# Nanobody substitutions against multifunctional methyltransferase subunit TRM112

Target, TRM112 from Microbotryomycetes: MVRLITHNLLSCPSKLCSYPTNFPLQFRNVSRIELIDQDFNEDFVRGFLSRLEWHALCTSAQQLGDTSLPTERPDFDDPQAVPLDLIQKLHHVLLEIVVMDGEMVCPSPACGHIFLIKDSIPNMVRSFSSPSFIIHHSPSR

Starting nanobody (both chains are numbered sequentially): QVQLQESGGGLVQPGGSLRLSCAASGSVSGIFKMGWYRQPPGKQREWVATIRKSGGTQYADSVKGRFAISRDNAKNTVYLQMNDLKPEDTAVYYCNAIQLFSDSWGQGTQVTVSS

Predicted structure:
């Protein structure tokens, strides 16, 4: 499933580009979004904050139509001190919004590869003998 | 935009009961789920219960078996039945509604449990 939690960890697998210029993948021509109900898990979200690429999340959420996230990265140094309002919002944005149909585009000018999303399955074909999603991202800390 | 109005808070003795109401108005057709949260004195807001549009419910461990969330779809109103109240349930109780790209909060209603 293409959710923003997964998208936050994805970079373009092309050998024409490398992290960080191939991150984040840009949403384009998104034609279908669905909601999935996830039980609220406060501890999971607080535990993810250290790995969260905030600016990538804001950019991708805006591309899907959500402009409500603060543009400056909140202070996540103490995950337990983060207000519950923000934790509940992040639970919803990261886990409950599913991109069903659309495109993800590599932001690297030298690459620009387009990954089609159909039924929430992206076409990430770069290694034809063993295609896989490549988590190619470092926490900002 | 969704507006939420909580009501039904008050002062109650330990072991007593209260029923909170949250009336939703405005653009209510897009509500995905609603919930109750509370903020005890001097503490962070904490999650209490959630009801999804389909009627499924989830509760925090501290309130399971004592609290029940329900919904009247005709009135766009969500209820929190609170039984066997304890002093640690003292808090401002907030209603929340979640839509695709937004969430809405009420202004809260005070619940005080003391002898």
């Amino acid at each position: 499933m293409v959710r923003l939690i997964t998208h936050n960890l994805l970079s373009c697998p092309s050998k024409l580009c490398s992290y960080p210029t191939n991150f984040p993948l840009q949403f384009r021509n998104v034609s279908r979004i669905e909601l999935i109900d996830q039980d609220f898990n406060e501890d999971f979200v607080r535990g993810f904050l250290s790995r969260l690429e905030w600016h990538a999340l804001c950019t991708s959420a805006q591309q899907l139509g959500d402009t409500s996230l603060p543009t400056e990265r909140p202070d996540f140094d103490d995950p337990q001190a983060v207000p519950l309002d923000l934790i509940q919002k992040l639970h919803h944005v990261l886990l409950e919004i599913v991109v069903m149909d659309g495109e993800m585009v590599c932001p690297s000018p030298a690459c620009g590869h387009i990954f089609l999303i159909k039924d929430s399955i992206p076409n990430m074909v770069r290694s034809f003998s063993s295609p896989s999603f490549i988590i190619h991202h470092s926490p900002s800390r | 935009q969704v507006q939420l109005q909580e009501s039904g808070g008050g002062l109650v003795q330990p072991g007593g009961s209260l029923r909170l109401s949250c009336a939703a108005s405005g653009s209510v057709s897009g509500i995905f789920k609603m919930g109750w949260y509370r903020q005890p004195p001097g503490k962070q807001r904490e999650w209490v219960a959630t009801i999804r549009k389909s009627g499924g419910t989830q509760y925090a461990d501290s309130v399971k078996g004592r609290f029940a969330i329900s919904r009247d779809n005709a009135k766009n109103t969500v209820y929190l039945q609170m039984n066997d109240l304890k002093p640690e349930d003292t808090a401002v109780y907030y209603c929340n509604a979640i839509q695709l790209f937004s969430d809405s909060w009420g202004q809260g209603t005070q619940v005080t449990v003391s002898s």

All structures are computed, and effects on binding are inferred from these models rather than measured.

## Isoleucine 98 to threonine

Replacing isoleucine 98 with threonine in CDR3 has a positive predicted effect. The isoleucine packs against target Gln88 and His92. Threonine keeps the His92 contact and hydrogen-bonds to Gln88, suggesting that a small hydroxyl group suits these polar neighbours. Nanobody contacts around target Asp37 also rearrange, so the cause may not be purely local. This variant becomes the baseline.

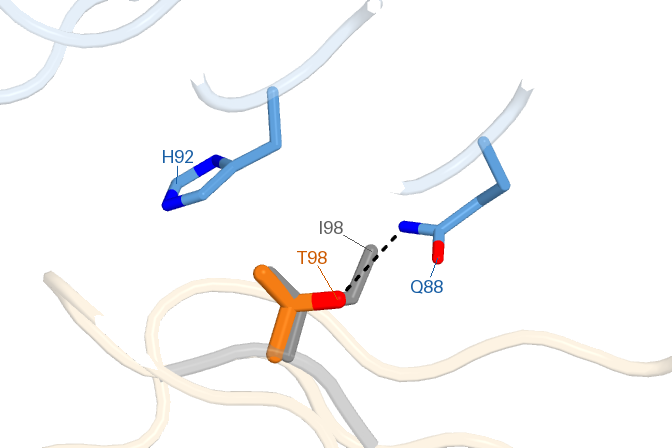
Isoleucine 98 to threonine beside target Gln88 and His92, with the old side chain gray, the new one orange and target residues blue. In every panel, a dashed line is a polar contact in that particular model; the text follows the consensus of the predictions, so the two can differ.

## Aspartate 103 to lysine

With lysine in place of aspartate 103 in CDR3, the predicted effect is strongly negative. The aspartate only grazes target Gln88 and Lys89. Lysine packs against Gln88, but the Thr98 hydrogen bond to that residue disappears, as do nanobody contacts with target His92 and Glu96. A positive charge near target Lys89 may be unfavourable. Asp103 stays.

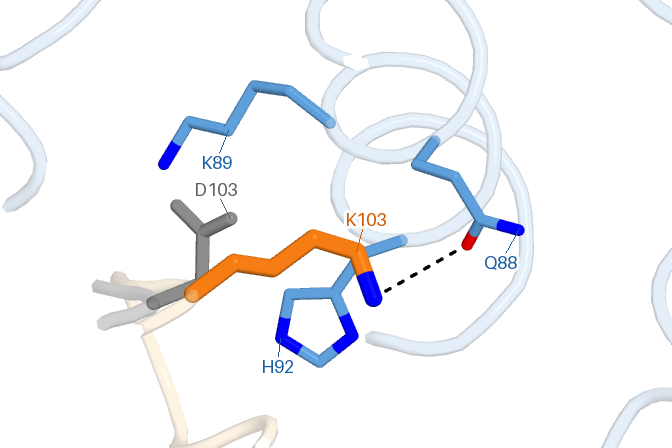
Aspartate 103 to lysine, with target Gln88, Lys89 and His92.

## Arginine 52 to lysine, glutamine 58 to leucine, phenylalanine 101 to leucine

Changing arginine 52 to lysine and glutamine 58 to leucine in CDR2, together with phenylalanine 101 to leucine in CDR3, has a large negative predicted effect. No reliable binding pose emerges. In the baseline, Arg52 forms salt bridges with target Asp37 and Glu96, Gln58 hydrogen-bonds to the Phe40 backbone, and Phe101 rests against Leu64, Gly65, Asp66 and Ile97. Leucine cannot reproduce the glutamine's side-chain hydrogen bonding, but no single substitution can be blamed. None is kept.

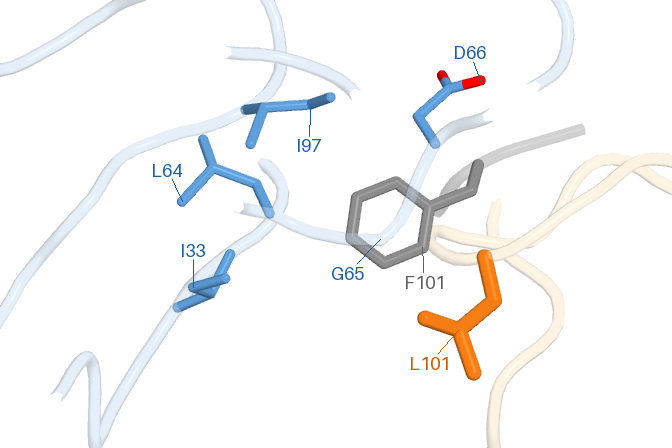
Phenylalanine 101 to leucine, with target Ile33, Leu64, Gly65, Asp66 and Ile97.

## Lysine 33 to tyrosine

The predicted effect of changing lysine 33 to tyrosine in CDR1 is sharply negative. Lys33 forms a salt bridge with target Glu96, whereas the variant has no dependable pose. Loss of the charge pair, the bulk of the ring, or both could be responsible. The baseline keeps lysine.

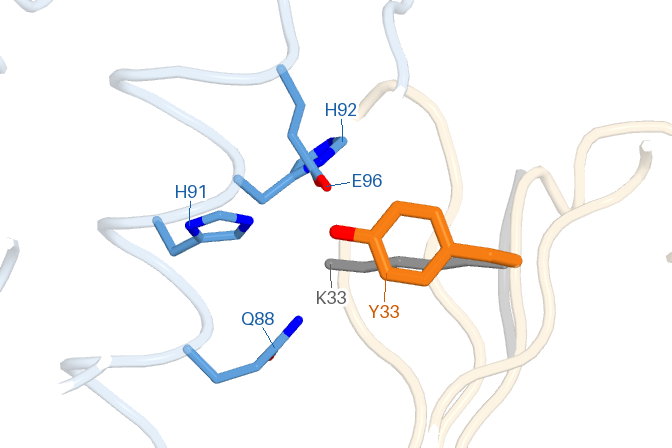
Lysine 33 to tyrosine, overlaid on the baseline pose, with target Gln88, His91, His92 and Glu96.

## Phenylalanine 32 to aspartate, serine 54 to glycine, serine 102 to lysine

This variant combines phenylalanine 32 to aspartate (CDR1), serine 54 to glycine (CDR2) and serine 102 to lysine (CDR3), and the predicted effect is strongly negative. Its placement on the target is uncertain. In the baseline, Phe32 packs against target Leu35, Ile36, His92 and Glu96, Ser54 hydrogen-bonds to Asp37, and Ser102 lightly brushes Lys89. The substitutions remove a ring and a hydroxyl partner and could bring like charges together at two sites, but their effects cannot be separated. All are discarded.

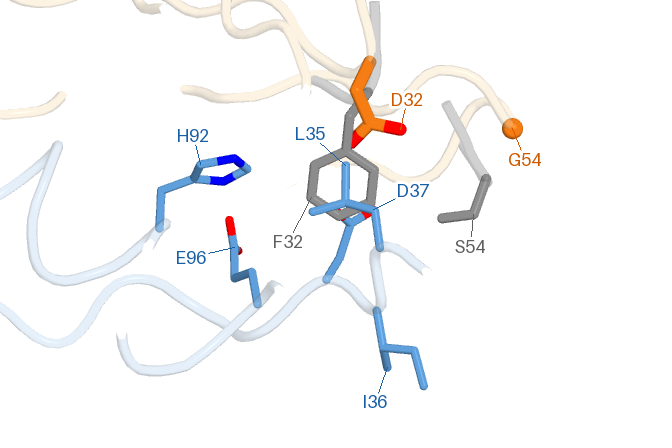
Phenylalanine 32 to aspartate and serine 54 to glycine, with target Leu35, Ile36, Asp37, His92 and Glu96.

## Arginine 52 to tyrosine

Substituting tyrosine for arginine 52 gives a positive predicted effect. Tyrosine gives up the salt bridges to target Asp37 and Glu96, yet still packs against Asp37 and hydrogen-bonds to the Gln38 backbone. Nanobody Lys33 now packs against Glu96 as well as pairing with its charge. A ring with a hydrogen-bonding tip appears to serve this acidic patch better than another positive charge. Tyr52 joins the baseline.

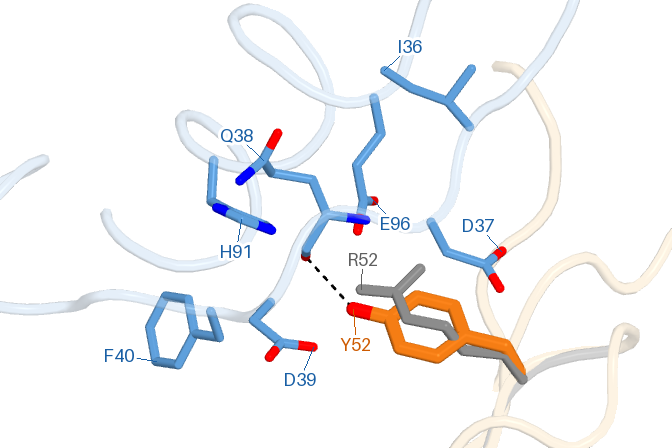
Arginine 52 to tyrosine, with target Ile36 through Phe40, His91 and Glu96.

## Glycine 56 to lysine, glutamine 99 to methionine, aspartate 103 to methionine

The predicted effect is positive when glycine 56 becomes lysine in CDR2 and both glutamine 99 and aspartate 103 become methionine in CDR3. Lys56 reaches target Asp39 with a salt bridge where glycine made no stable contact. Residue 99 keeps its backbone hydrogen bond to His92. Met103 lies against Gln88, Lys89 and His92, plausibly because a flexible, uncharged chain can cover this helical surface. Nanobody framework Tyr37 also gains a hydrogen bond to Gln88. This variant alone cannot apportion the credit, and all three substitutions are carried forward.

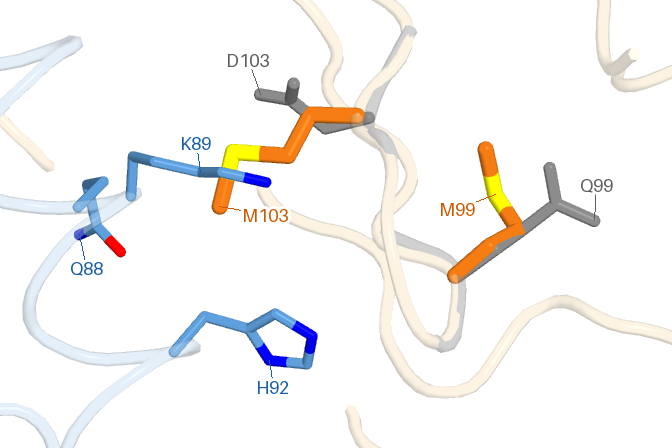
Aspartate 103 and glutamine 99 to methionine, with target Gln88, Lys89 and His92.

## Tyrosine 52 to lysine

Exchanging tyrosine 52 for lysine has a negative predicted effect. Lysine still touches target Asp37 and adds a salt bridge to Asp39, but loses the hydrogen bond to the Gln38 backbone. Nanobody Lys33 and Leu100 also stop packing against target Glu96 and Ile97, respectively. The new charge pair apparently does not compensate, and Tyr52 stays.

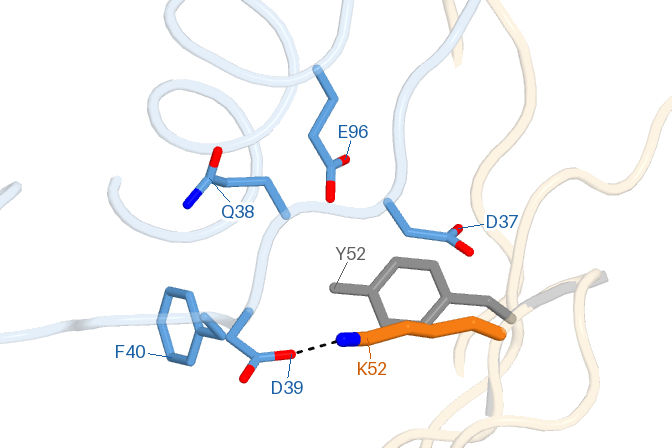
Tyrosine 52 to lysine, with target Asp37 through Phe40 and Glu96.

## Tyrosine 52 to arginine

When tyrosine 52 reverts to arginine, the predicted effect is negative. Arginine keeps the bond to the target Gln38 backbone and restores both of its salt bridges, but nanobody Lys33 loses its packing against Glu96. The two basic residues may compete for this glutamate. The baseline is unchanged.

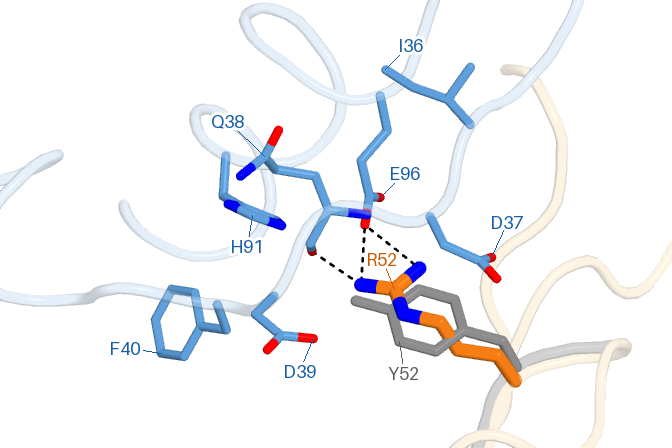
Tyrosine 52 to arginine, with target Ile36 through Phe40, His91 and Glu96.

## Phenylalanine 101 to tyrosine

Changing phenylalanine 101 to tyrosine is predicted to be essentially neutral. The ring keeps its packing and its backbone hydrogen bond to target Lys89, and tyrosine adds a bond to the Leu64 backbone. That gain may be offset by the cost of removing water from the hydroxyl. Phe101 is retained.

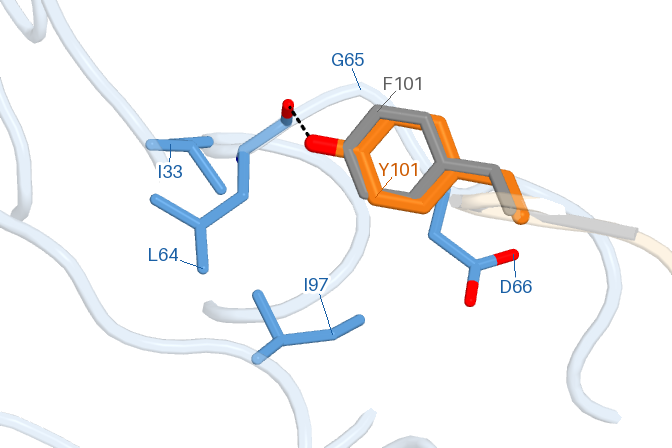
Phenylalanine 101 to tyrosine, with target Ile33, Leu64, Gly65, Asp66 and Ile97.

## Tyrosine 52 to leucine

A change from tyrosine 52 to leucine has a large negative predicted effect. Leucine contacts target Asp37 but loses the Gln38 hydrogen bond, and nanobody Phe32, Lys33 and Leu100 each lose a packing contact. Unlike tyrosine, arginine or lysine, it offers this acidic loop no polar group, which may explain why it fares worst. It is not adopted.

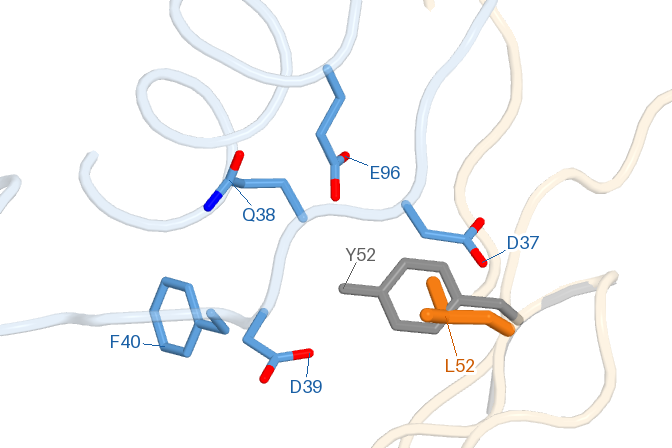
Tyrosine 52 to leucine, with target Asp37 through Phe40 and Glu96.

## Phenylalanine 101 to histidine

Histidine in place of phenylalanine 101 makes little predicted difference. The smaller ring stays against target Gly65 and Asp66 and hydrogen-bonds to the Leu64 backbone, but loses packing on Leu64 and Ile97 and the backbone bond to Lys89. The site seems to accept rings of differing polarity. Phe101 remains.

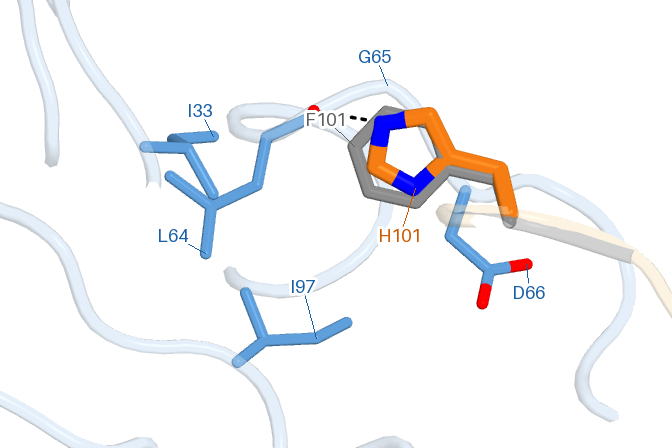
Phenylalanine 101 to histidine, with target Ile33, Leu64, Gly65, Asp66 and Ile97.

## Lysine 56 to glycine

Returning lysine 56 to glycine has a negligible predicted effect, although it removes the salt bridge to target Asp39. The earlier gain from three substitutions therefore probably comes from one or both methionines. The baseline keeps Lys56.

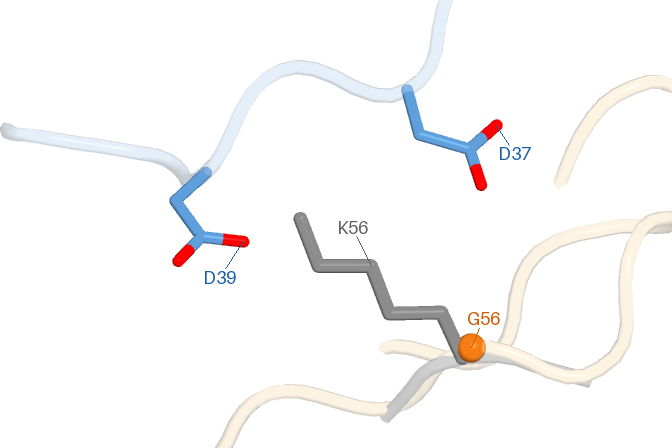
Lysine 56 to glycine, with target Asp37 and Asp39.

## Lysine 56 to arginine

For lysine 56 to arginine, the predicted effect is about neutral. Arginine preserves the salt bridge to target Asp39, a pairing that seems to add little with either basic residue. Lys56 stays.

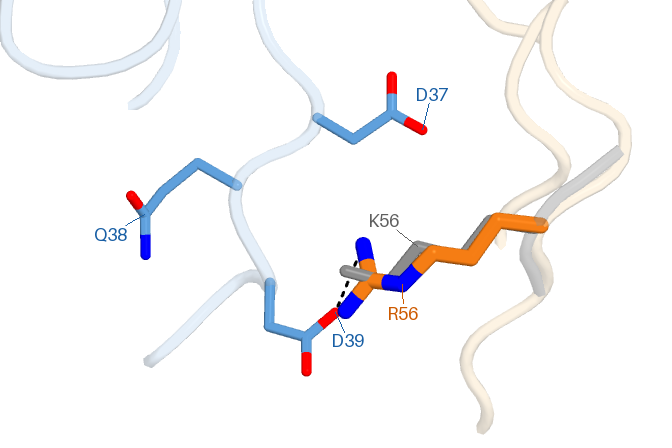
Lysine 56 to arginine, with target Asp37, Gln38 and Asp39.

## Serine 54 to threonine

Replacing serine 54 with threonine leaves the prediction much the same. Both hydrogen-bond to target Asp37, and the added packing of threonine against that residue brings no evident benefit. Ser54 is retained.

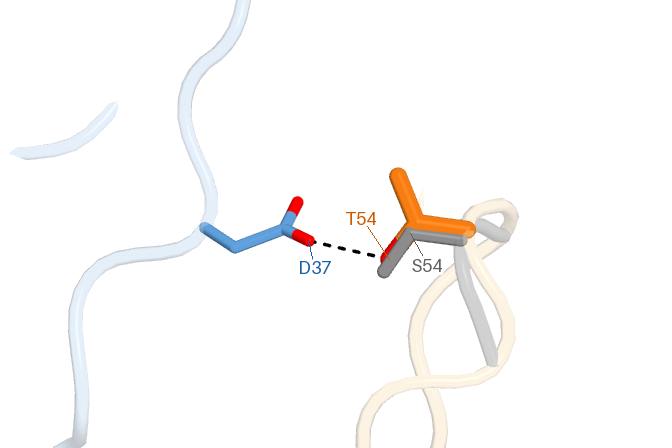
Serine 54 to threonine, with target Asp37.

## Final design

The best design carries Tyr52, Lys56, Thr98, Met99 and Met103. Its interface is confidently modelled, and it is predicted to bind far better than the starting nanobody.

Final sequence: QVQLQESGGGLVQPGGSLRLSCAASGSVSGIFKMGWYRQPPGKQREWVATIYKSGKTQYADSVKGRFAISRDNAKNTVYLQMNDLKPEDTAVYYCNATMLFSMSWGQGTQVTVSS

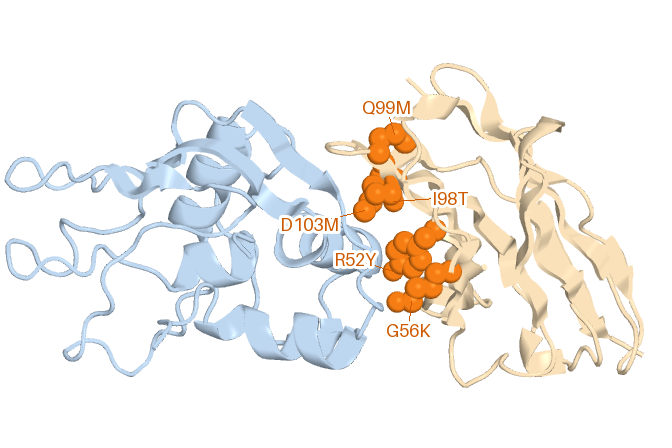
The final complex, with the target pale blue, the nanobody pale orange and the substituted side chains as orange spheres.

## What the predictions favor

Along the target's acidic loop, the predictions favor tyrosine at nanobody position 52, packing on Asp37 and bonding to the Gln38 backbone. Serine or threonine at 54 pairs with Asp37, and lysine at 33 pairs with Glu96. Position 56 accepts glycine, lysine or arginine.

Against the target helix bearing Gln88, Lys89 and His92, they favor uncharged side chains: threonine at 98 and methionines at 99 and 103, the latter two tested only together. Position 101 accepts phenylalanine, tyrosine or histidine. Phe32, Gln58, Leu100 and framework Tyr37, Arg45, Trp47 and Trp105 also carry the modelled interface, though none is tested alone.

The substitutions to avoid are tyrosine at 33, lysine at 103, and leucine or, less severely, a basic residue at 52. Extra salt bridges to the acidic loop do not by themselves improve predicted binding.